Changing a nanobody loop by loop against an acyl-ACP thioesterase

The target is an acyl-ACP thioesterase from Tissierellia, possibly one domain of it; enzymes of this family release fatty acids from their carrier protein. The binder is a nanobody, a single antibody domain that binds mainly through three loops, CDR1 to CDR3. Residues are numbered sequentially along each chain as shown.

Target sequence: MKATPLYIKDYKVEINHVDFKGDLKLSSLFTYCQDIAGLHAENLGMGREVLYTQHRVIWVLVRVRVDIIKYPKWKDILTLETWPQEPSRMGFDRDFLIKDKKGNILAKAVSTWVVIDVESRKLVRTKSVYTGYPLVVEKRAIDCKLGNLKSSGELETAYERTVRYSDIDVNEHLNNAKYLDFIMDSFSFEEHRRFNVKSVEISYSNEALLGETIKIYEDRSRIDSNIIYMEGIREGKDLVFKSQIEIEEK
Starting design: QVQLVESGGGLVQAGGSLRLSCAASGYTSSIFAIGWFRQAPGKEREGVAAMILDTDMLLYADSVKGRFTISRDKGKNTVYLQMDSLKPEDTATYYCAANFNKYNPNDYSQWGQGTQVTVSS

Predicted structure:
């Protein structure tokens, strides 16, 4: 298919993609986002295979924010729309809209990706792989600046989790979508009955590998404003991720 | 059936402005996107700007970003291209086109007749 300025694909919410309430899991929503992003990157000539074989680089997700307006349900057919922004010197921004069949927006997301040299693991300037898009969408799905995540109070240990076989992806690292499962697992079943996650932002720092244990810390000092901060620390005290979560009472 | 009629072309000095109009008629509710394209003599037709009509999402080519603005008047089924800070390299025949297929954003299947824009130095 000829290169397009945006990419649109329908996804059916299957039973294994929903939680106990029949709501689409955040990890499943992000899996759809990663799938359509990969398809559009291929359409633009910047897919995984081309980057690896021609440029010796790989895509790495560094930041994402997802805002939920209304949770999709089991059996829903969603129309996902995605588009890239003009790259900065070092980063590629990509936006997403998630719509129902009537065109109502159910969720929005924005993401920042970089390209990393496979041997040195250093960031590569975007001009090394970017040669232009057909047209560039002016609109941002969410008008925000990513990456300003920090605790406001004291961090307390929430739990820890060891990366297992089912958690890793084709790149042999913890699947980006699984971080949302790790975050959601910090809430008790009773808490999941009382509130919904309205917004989540994740900043990815160090990749997690099979067998590594991640300690999850949380700061609930802003719970009266419906804000929870979390971070994950692996062995050797390396930061793996930071996250800020906004909740709303049912 | 959809018909598209462009207007507003002409001769202008470099640095000047023009406003192109694309009036749509017929089954306009079927239109997913309206795009502006241009073709200079001896060159291939290129996309300039587009609008996704149900969300008013705006798209621009890098060469016109910050100088051209696409907008519309819903009451008149008219899409506009405001062209400011015009350069001689903007000289071309400008066409509007309609896309009816949201799953193929390149599928522009209905075209206007074109309007000439000439930018003198």
């Amino acid at each position: 298919m000829k290169a397009t300025p945006l990419y649109i694909k329908d996804y059916k919410v299957e039973i294994n993609h929903v939680d106990f309430k029949g709501d689409l899991k955040l990890s499943s929503l992000f899996t759809y986002c990663q799938d359509i992003a990969g398809l559009h990157a291929e359409n633009l000539g910047m897919g995984r295979e081309v980057l690896y074989t021609q440029h010796r680089v790989i895509w790495v997700l560094v930041r994402v924010r997802v805002d939920i307006i209304k949770y999709p349900k089991w059996k829903d057919i969603l129309t996902l729309e995605t588009w890239p922004q003009e790259p900065s010197r070092m980063g590629f921004d990509r936006d997403f809209l998630i719509k129902d069949k009537k065109g109502n927006i159910l969720a929005k997301a924005v993401s920042t990706w970089v390209v990393i040299d496979v041997e040195s693991r250093k960031l590569v300037r975007t001009k090394s792989v970017y040669t232009g898009y057909p047209l560039v969408v002016e609109k941002r799905a969410i008008d925000c600046k990513l990456g300003n995540l920090k605790s406001s109070g004291e961090l307390e240990t929430a739990y820890e989790r060891t990366v297992r076989y089912s958690d890793i992806d084709v790149n042999e690292h913890l699947n980006n979508a699984k971080y949302l499962d790790f975050i959601m697992d910090s809430f008790s079943f009773e808490e999941h009955r009382r509130f919904n996650v309205k917004s989540v932002e994740i900043s990815y720092s160090n990749e997690a590998l099979l067998g590594e244990t991640i300690k999850i810390y949380e700061d609930r000092s802003r719970i009266d404003s419906n804000i929870i901060y979390m971070e994950g620390i692996r062995e050797g005290k390396d930061l793996v991720f930071k996250s800020q979560i906004e909740i709303e009472e049912k | 059936q959809v018909q598209l009629v462009e207007s507003g072309g002409g001769l202008v000095q470099a640095g000047g402005s023009l406003r192109l109009s694309c009036a749509a008629s017929g089954y306009t509710s079927s239109i997913f996107a309206i795009g502006w394209f241009r073709q200079a003599p001896g060159k291939e037709r290129e996309g300039v700007a587009a609008m996704i009509l149900d969300t008013d999402m705006l798209l621009y080519a890098d060469s016109v970003k910050g100088r051209f603005t696409i907008s519309r008047d819903k009451g008149k089924n008219t899409v506009y291209l405001q062209m400011d800070s015009l350069k001689p390299e903007d000289t071309a025949t400008y066409y509007c086109a309609a896309n009816f297929n949201k799953y193929n954003p390149n599928d522009y299947s209905q075209w206007g007749q074109g309007t000439q824009v000439t930018v003198s130095s």

In the starting design, CDR2 and the framework just after it lay along the target's 134 to 139 loop. Binder Met57 packed on target Trp83 and Val137, and Leu59 on Pro5, Leu135 and Val137. Backbone hydrogen bonds joined binder Leu58 to target Glu138 and binder Tyr60 to target Val136. CDR3 covered the target's first residues and the strand after them: Tyr103 packed on Ile8 and Asp10 and hydrogen-bonded to Asp10, Pro105 packed on Thr4 and Leu6, and the Asn106 side chain bonded to the backbone of Lys2 and Ala3. One flaw was visible: binder Asp62 sat close to target Glu86, which has the same charge.

The structures and the effects on binding all came from a prediction model; they are reasonable guesses, and nothing here was measured. Each design was compared with the parent, the best design up to that point.

The first design carried one CDR2 mutation, leucine 59 to phenylalanine. Binding-wise, it was predicted to be severely impaired, and the parent stayed. Leu59 had filled a greasy patch formed by target Pro5, Leu135 and Val137. The model could not place Phe59 reliably, perhaps because a bulky, rigid ring fitted poorly where a slimmer chain had sat.

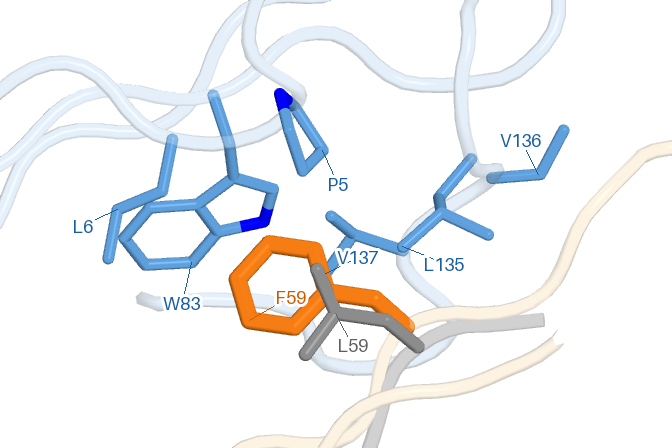
Binder leucine 59 to phenylalanine, old side chain gray and new one orange, with target Pro5, Leu6, Trp83, Leu135, Val136 and Val137 in blue. Each close-up shows one of several predicted models, with close polar atoms joined by dashes; a bond that most other predictions lack is treated as absent in the text.

The next design paired threonine 55 to serine with leucine 59 to phenylalanine, both in CDR2. Following these mutations, the target was predicted to be bound far worse than by the parent, which was kept. Thr55 had only grazed target Lys99 and Lys139, and neither new side chain could be placed with confidence. Phe59 alone had already done as badly, so this pair said little about Ser55.

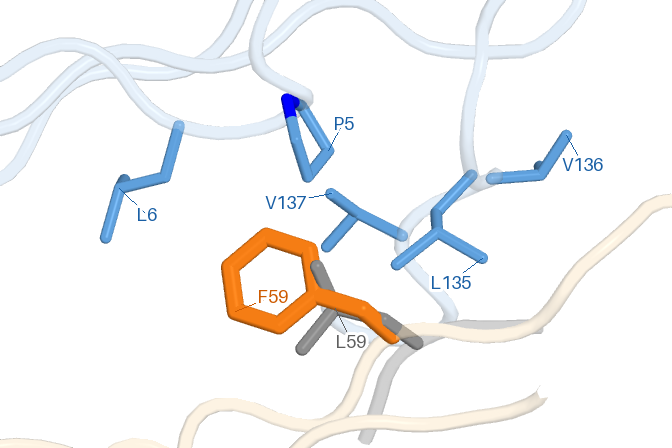
Binder leucine 59 to phenylalanine, from the design that also carried threonine 55 to serine, with target Pro5, Leu6, Leu135, Val136 and Val137.

Methionine 57 to isoleucine came next, also in CDR2. With it present, the binder's hold on the target was predicted to loosen greatly, and the parent stayed. Met57 had packed on target Trp83 and Val137; Ile57 had no dependable position. Isoleucine is also greasy, but shorter and branched, so it may have lacked the reach and flexibility of methionine.

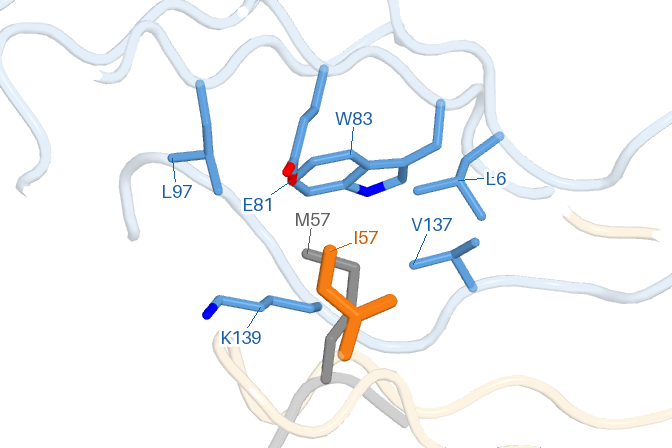
Binder methionine 57 to isoleucine, with target Leu6, Glu81, Trp83, Leu97, Val137 and Lys139.

In CDR3, asparagine 106 was changed to valine. When introduced into this binder, the mutation had almost no predicted effect on binding, and the parent was not replaced. Asn106 had hydrogen-bonded to the backbone of target Lys2 and Ala3 while packing on Thr4. Valine cannot make those side-chain bonds, but it packed on Lys2 and Thr4, which may have made up for the loss.

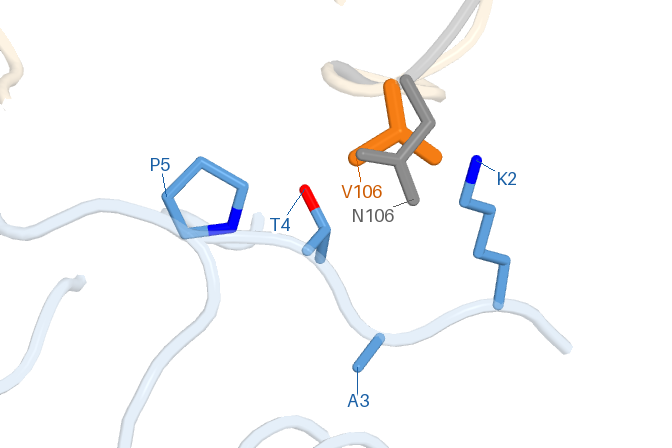
Binder asparagine 106 to valine, with target Lys2, Ala3, Thr4 and Pro5.

Position 59 was then changed from leucine to methionine. For binding to the target, the mutation was predicted to be beneficial, and this design became the parent. Met59 packed on the same target residues as Leu59 had, Pro5, Leu135 and Val137, while binder Pro105 lost its packing on Leu6. Methionine is greasy, slim and flexible, which may have suited this patch better than either leucine or the phenylalanine ring.

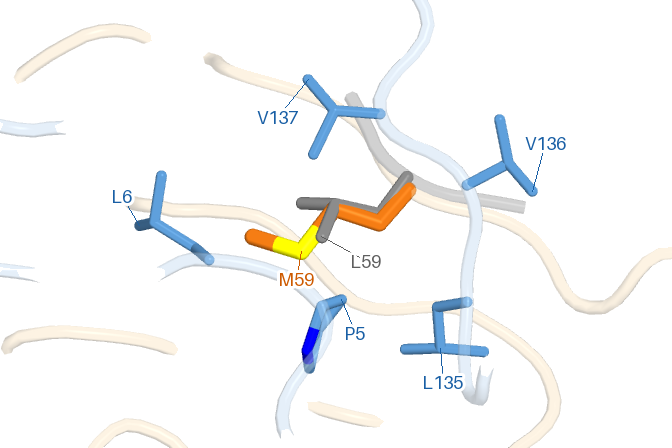
Binder leucine 59 to methionine, with target Pro5, Leu6, Leu135, Val136 and Val137.

The next mutation was aspartate 54 to glutamate, in CDR2. Binding-wise, the variant was predicted to be about unchanged, and the parent stayed. Neither side chain held a steady contact with the target, and both are negatively charged, so a small effect was unsurprising.

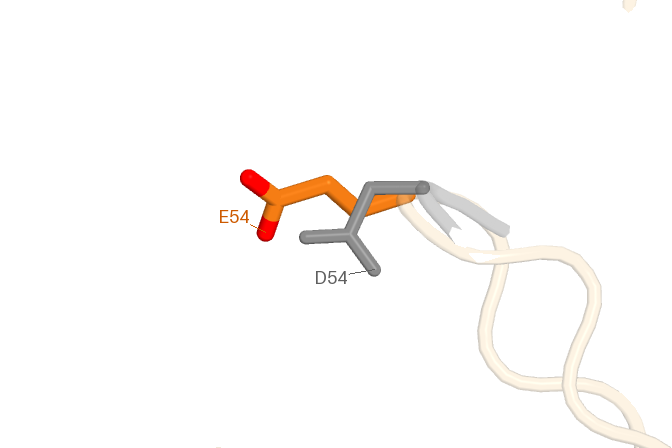
Binder aspartate 54 to glutamate; no target residue is close enough to be drawn.

Threonine 55 to serine was now tried alone. Following this mutation, the target was predicted to be bound better than by the parent, and the design took the parent's place. Both side chains only grazed target Lys99. Serine is the smaller of the two and keeps the hydroxyl group, but the contacts did not explain the gain.

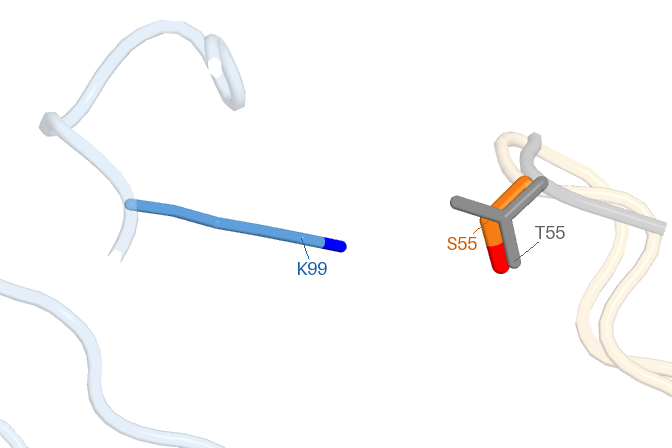
Binder threonine 55 to serine, with target Lys99.

Methionine 57 to phenylalanine returned to the center of CDR2. With it present, the binder's hold was predicted to loosen greatly, and the parent stayed. Met57 now packed on target Leu6, Trp83 and Val137. Phe57 touched all of these and also Leu97 and Lys139, so lost contact was not the reason. The stiffness of the ring may have carried a cost that a contact list does not show.

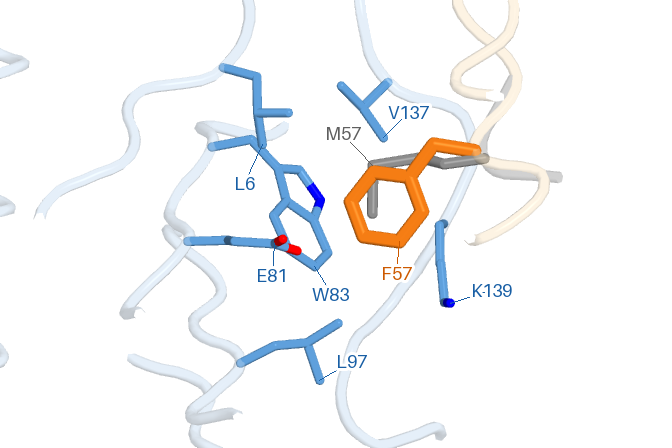
Binder methionine 57 to phenylalanine, with target Leu6, Glu81, Trp83, Leu97, Val137 and Lys139.

Two CDR2 mutations followed together, isoleucine 52 to valine and leucine 58 to lysine. When introduced into this binder, the pair was predicted to improve binding, and the design became the parent. Val52 grazed target Leu6 just as Ile52 had, and position 58 kept its backbone hydrogen bond with Glu138. A positive lysine near that negative glutamate may have helped, but the two mutations were never separated.

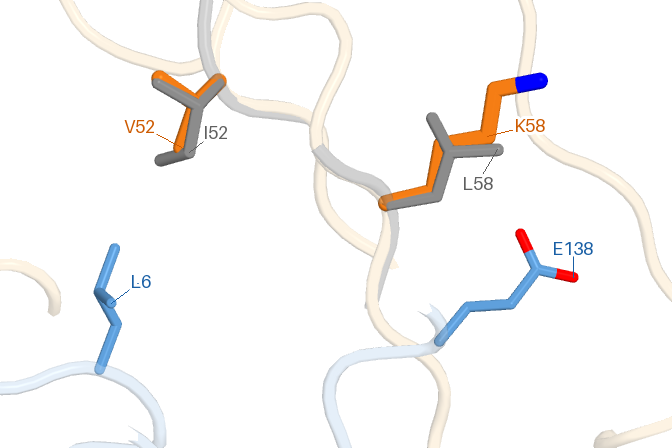
Binder leucine 58 to lysine and isoleucine 52 to valine, with target Leu6 and Glu138.

Another CDR2 pair combined serine 55 to phenylalanine with lysine 58 to histidine. For binding to the target, it was predicted to be strongly detrimental, and the parent was kept. Ser55 had grazed Lys99, and Lys58 had held its backbone bond with Glu138; neither replacement settled into a reliable position. A large ring replacing a small serine may have been hard to fit, though the pair does not show which mutation did the harm.

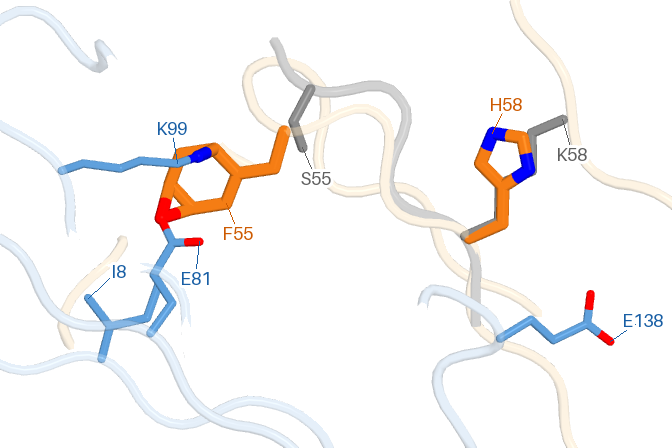
Binder lysine 58 to histidine and serine 55 to phenylalanine, with target Ile8, Glu81, Lys99 and Glu138.

Asparagine 99 to serine moved the work to the start of CDR3. Binding-wise, the variant was predicted to be improved, and it became the parent. Neither side chain held a steady contact with the target. Binder Tyr103, further along the loop, did gain packing on target Lys9, so the effect may have been indirect, but the contacts do not settle it.

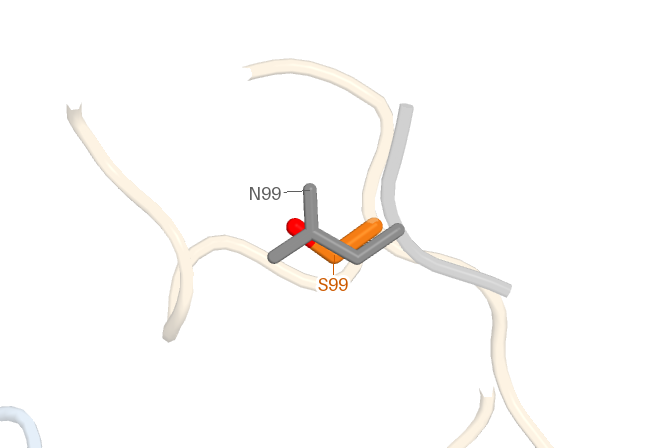
Binder asparagine 99 to serine; no target residue is close enough to be drawn.

Methionine 57 to phenylalanine was repeated on this new parent. Following it, the target was again predicted to be bound far worse than by the parent, which stayed. Phe57 kept Leu6, Trp83 and Val137 and added Glu81 and Lys139, while Tyr103 lost its packing on Lys9. As before, wider contact for the stiff ring did not bring better predicted binding.

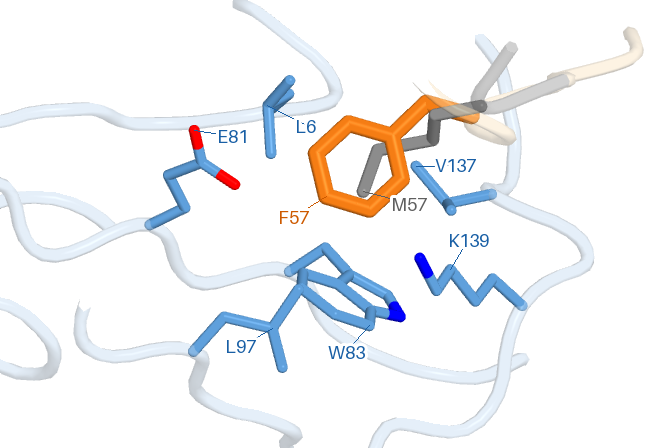
Binder methionine 57 to phenylalanine on the newer parent, with target Leu6, Glu81, Trp83, Leu97, Val137 and Lys139.

The next design joined methionine 57 to phenylalanine with proline 105 to tyrosine in CDR3. With both present, the binder's hold was predicted to loosen greatly, and the parent stayed. Phe57 packed on Leu6, Glu81, Trp83, Leu97 and Lys139 but no longer on Val137. Pro105 had only grazed Thr4 and Leu6, whereas Tyr105 packed on Thr4 and Pro5. Phe57 alone had fared as badly, so the effect of Tyr105 remained unknown.

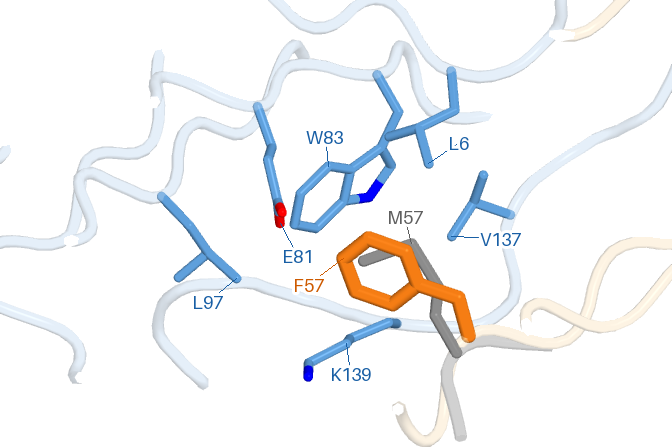
Binder methionine 57 to phenylalanine, from the design that also carried proline 105 to tyrosine, with target Leu6, Glu81, Trp83, Leu97, Val137 and Lys139.

Valine 52 to proline was tried in CDR2. When introduced into this binder, it was predicted to impair binding, and the parent was kept. Both side chains grazed target Leu6, and binder Met59 even gained packing there. Proline restricts the backbone, which may have disturbed the loop, although the contacts showed no damage.

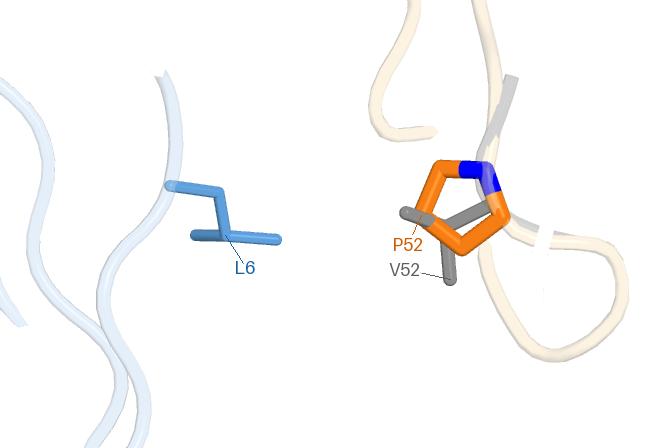
Binder valine 52 to proline, with target Leu6.

Methionine 57 to serine and methionine 59 to asparagine were then made together. For binding to the target, the pair was predicted to be strongly detrimental, and the parent stayed. The two methionines had packed on Leu6, Trp83 and Val137, and on Pro5, Leu135 and Val137. Their replacements had no trustworthy position. Both are shorter and polar, a poor match for greasy surfaces, but their separate shares are unknown.

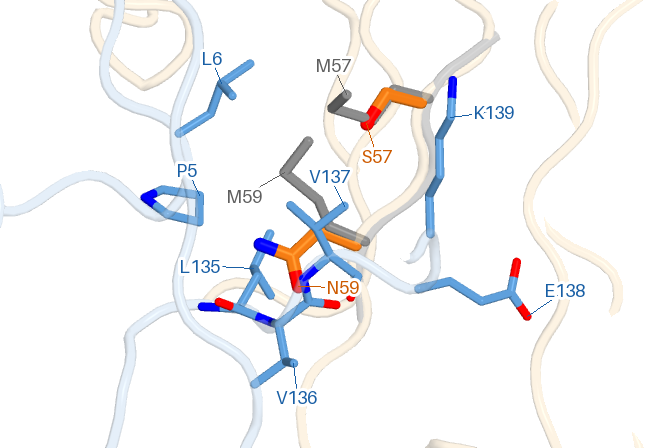
Binder methionine 57 to serine and methionine 59 to asparagine, laid onto the earlier design's pose, with target Pro5, Leu6, Leu135, Val136, Val137, Glu138 and Lys139.

Lysine 102 to methionine changed CDR3 next to Tyr103. Binding-wise, the variant was predicted to be severely impaired, and the parent was not replaced. Lys102 had only grazed target Ile8 and Thr79, and Met102 could not be placed reliably. The mutation removed a positive charge, which may have mattered, but such light contacts do not explain so large a drop.

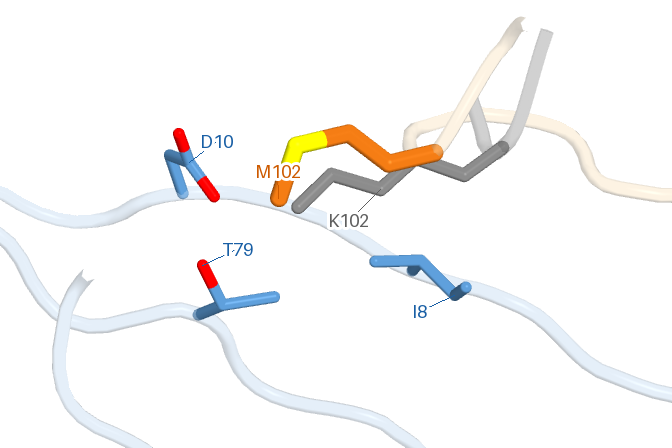
Binder lysine 102 to methionine, with target Ile8, Asp10 and Thr79.

The best design was therefore the one carrying valine 52, serine 55, lysine 58, methionine 59 and serine 99. It was predicted to bind far better than the starting design, through an interface modelled with confidence.

Final design: QVQLVESGGGLVQAGGSLRLSCAASGYTSSIFAIGWFRQAPGKEREGVAAMVLDSDMKMYADSVKGRFTISRDKGKNTVYLQMDSLKPEDTATYYCAASFNKYNPNDYSQWGQGTQVTVSS

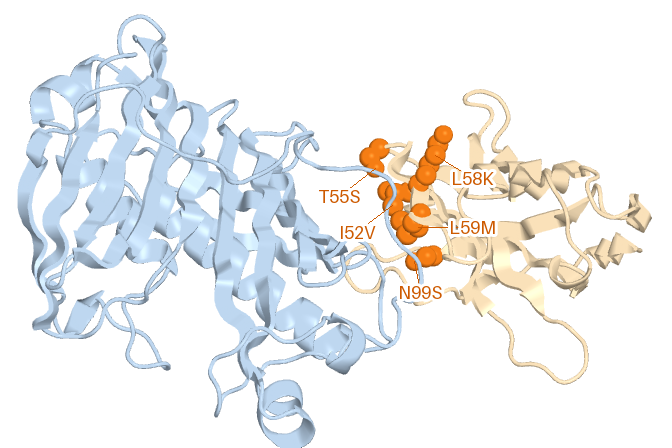
The whole final complex, target pale blue and binder pale orange, with the side chains that differ from the starting design as orange spheres.

What does this target want from a binder? The predictions favor a greasy, flexible center in CDR2. Position 57, against Leu6, Trp83 and Val137, favored methionine: isoleucine and phenylalanine each failed alone, and serine failed as part of a pair. Position 59, against Pro5, Leu135 and Val137, favored methionine over leucine, and leucine over phenylalanine; asparagine was tried only within a failed pair.

Around that center, small side chains did well. Serine was favored over threonine at 55, and phenylalanine there failed alongside another mutation. Proline at 52 is best avoided. Lysine at 58, beside Glu138, is a reasonable choice, though its gain came together with valine 52.

In CDR3, Tyr103 packed on Ile8, Lys9 and Asp10 and hydrogen-bonded to Asp10; it was never varied, so its importance is inferred from contacts alone. Lys102 is best kept, position 106 accepted either asparagine or valine, and serine was favored at 99 for reasons the contacts leave open. Asp62, still near Glu86 with the same charge, remained untested. The broadest lesson is that more contact did not mean better predicted binding: phenylalanine 57 touched plenty of the target and still fell far behind methionine.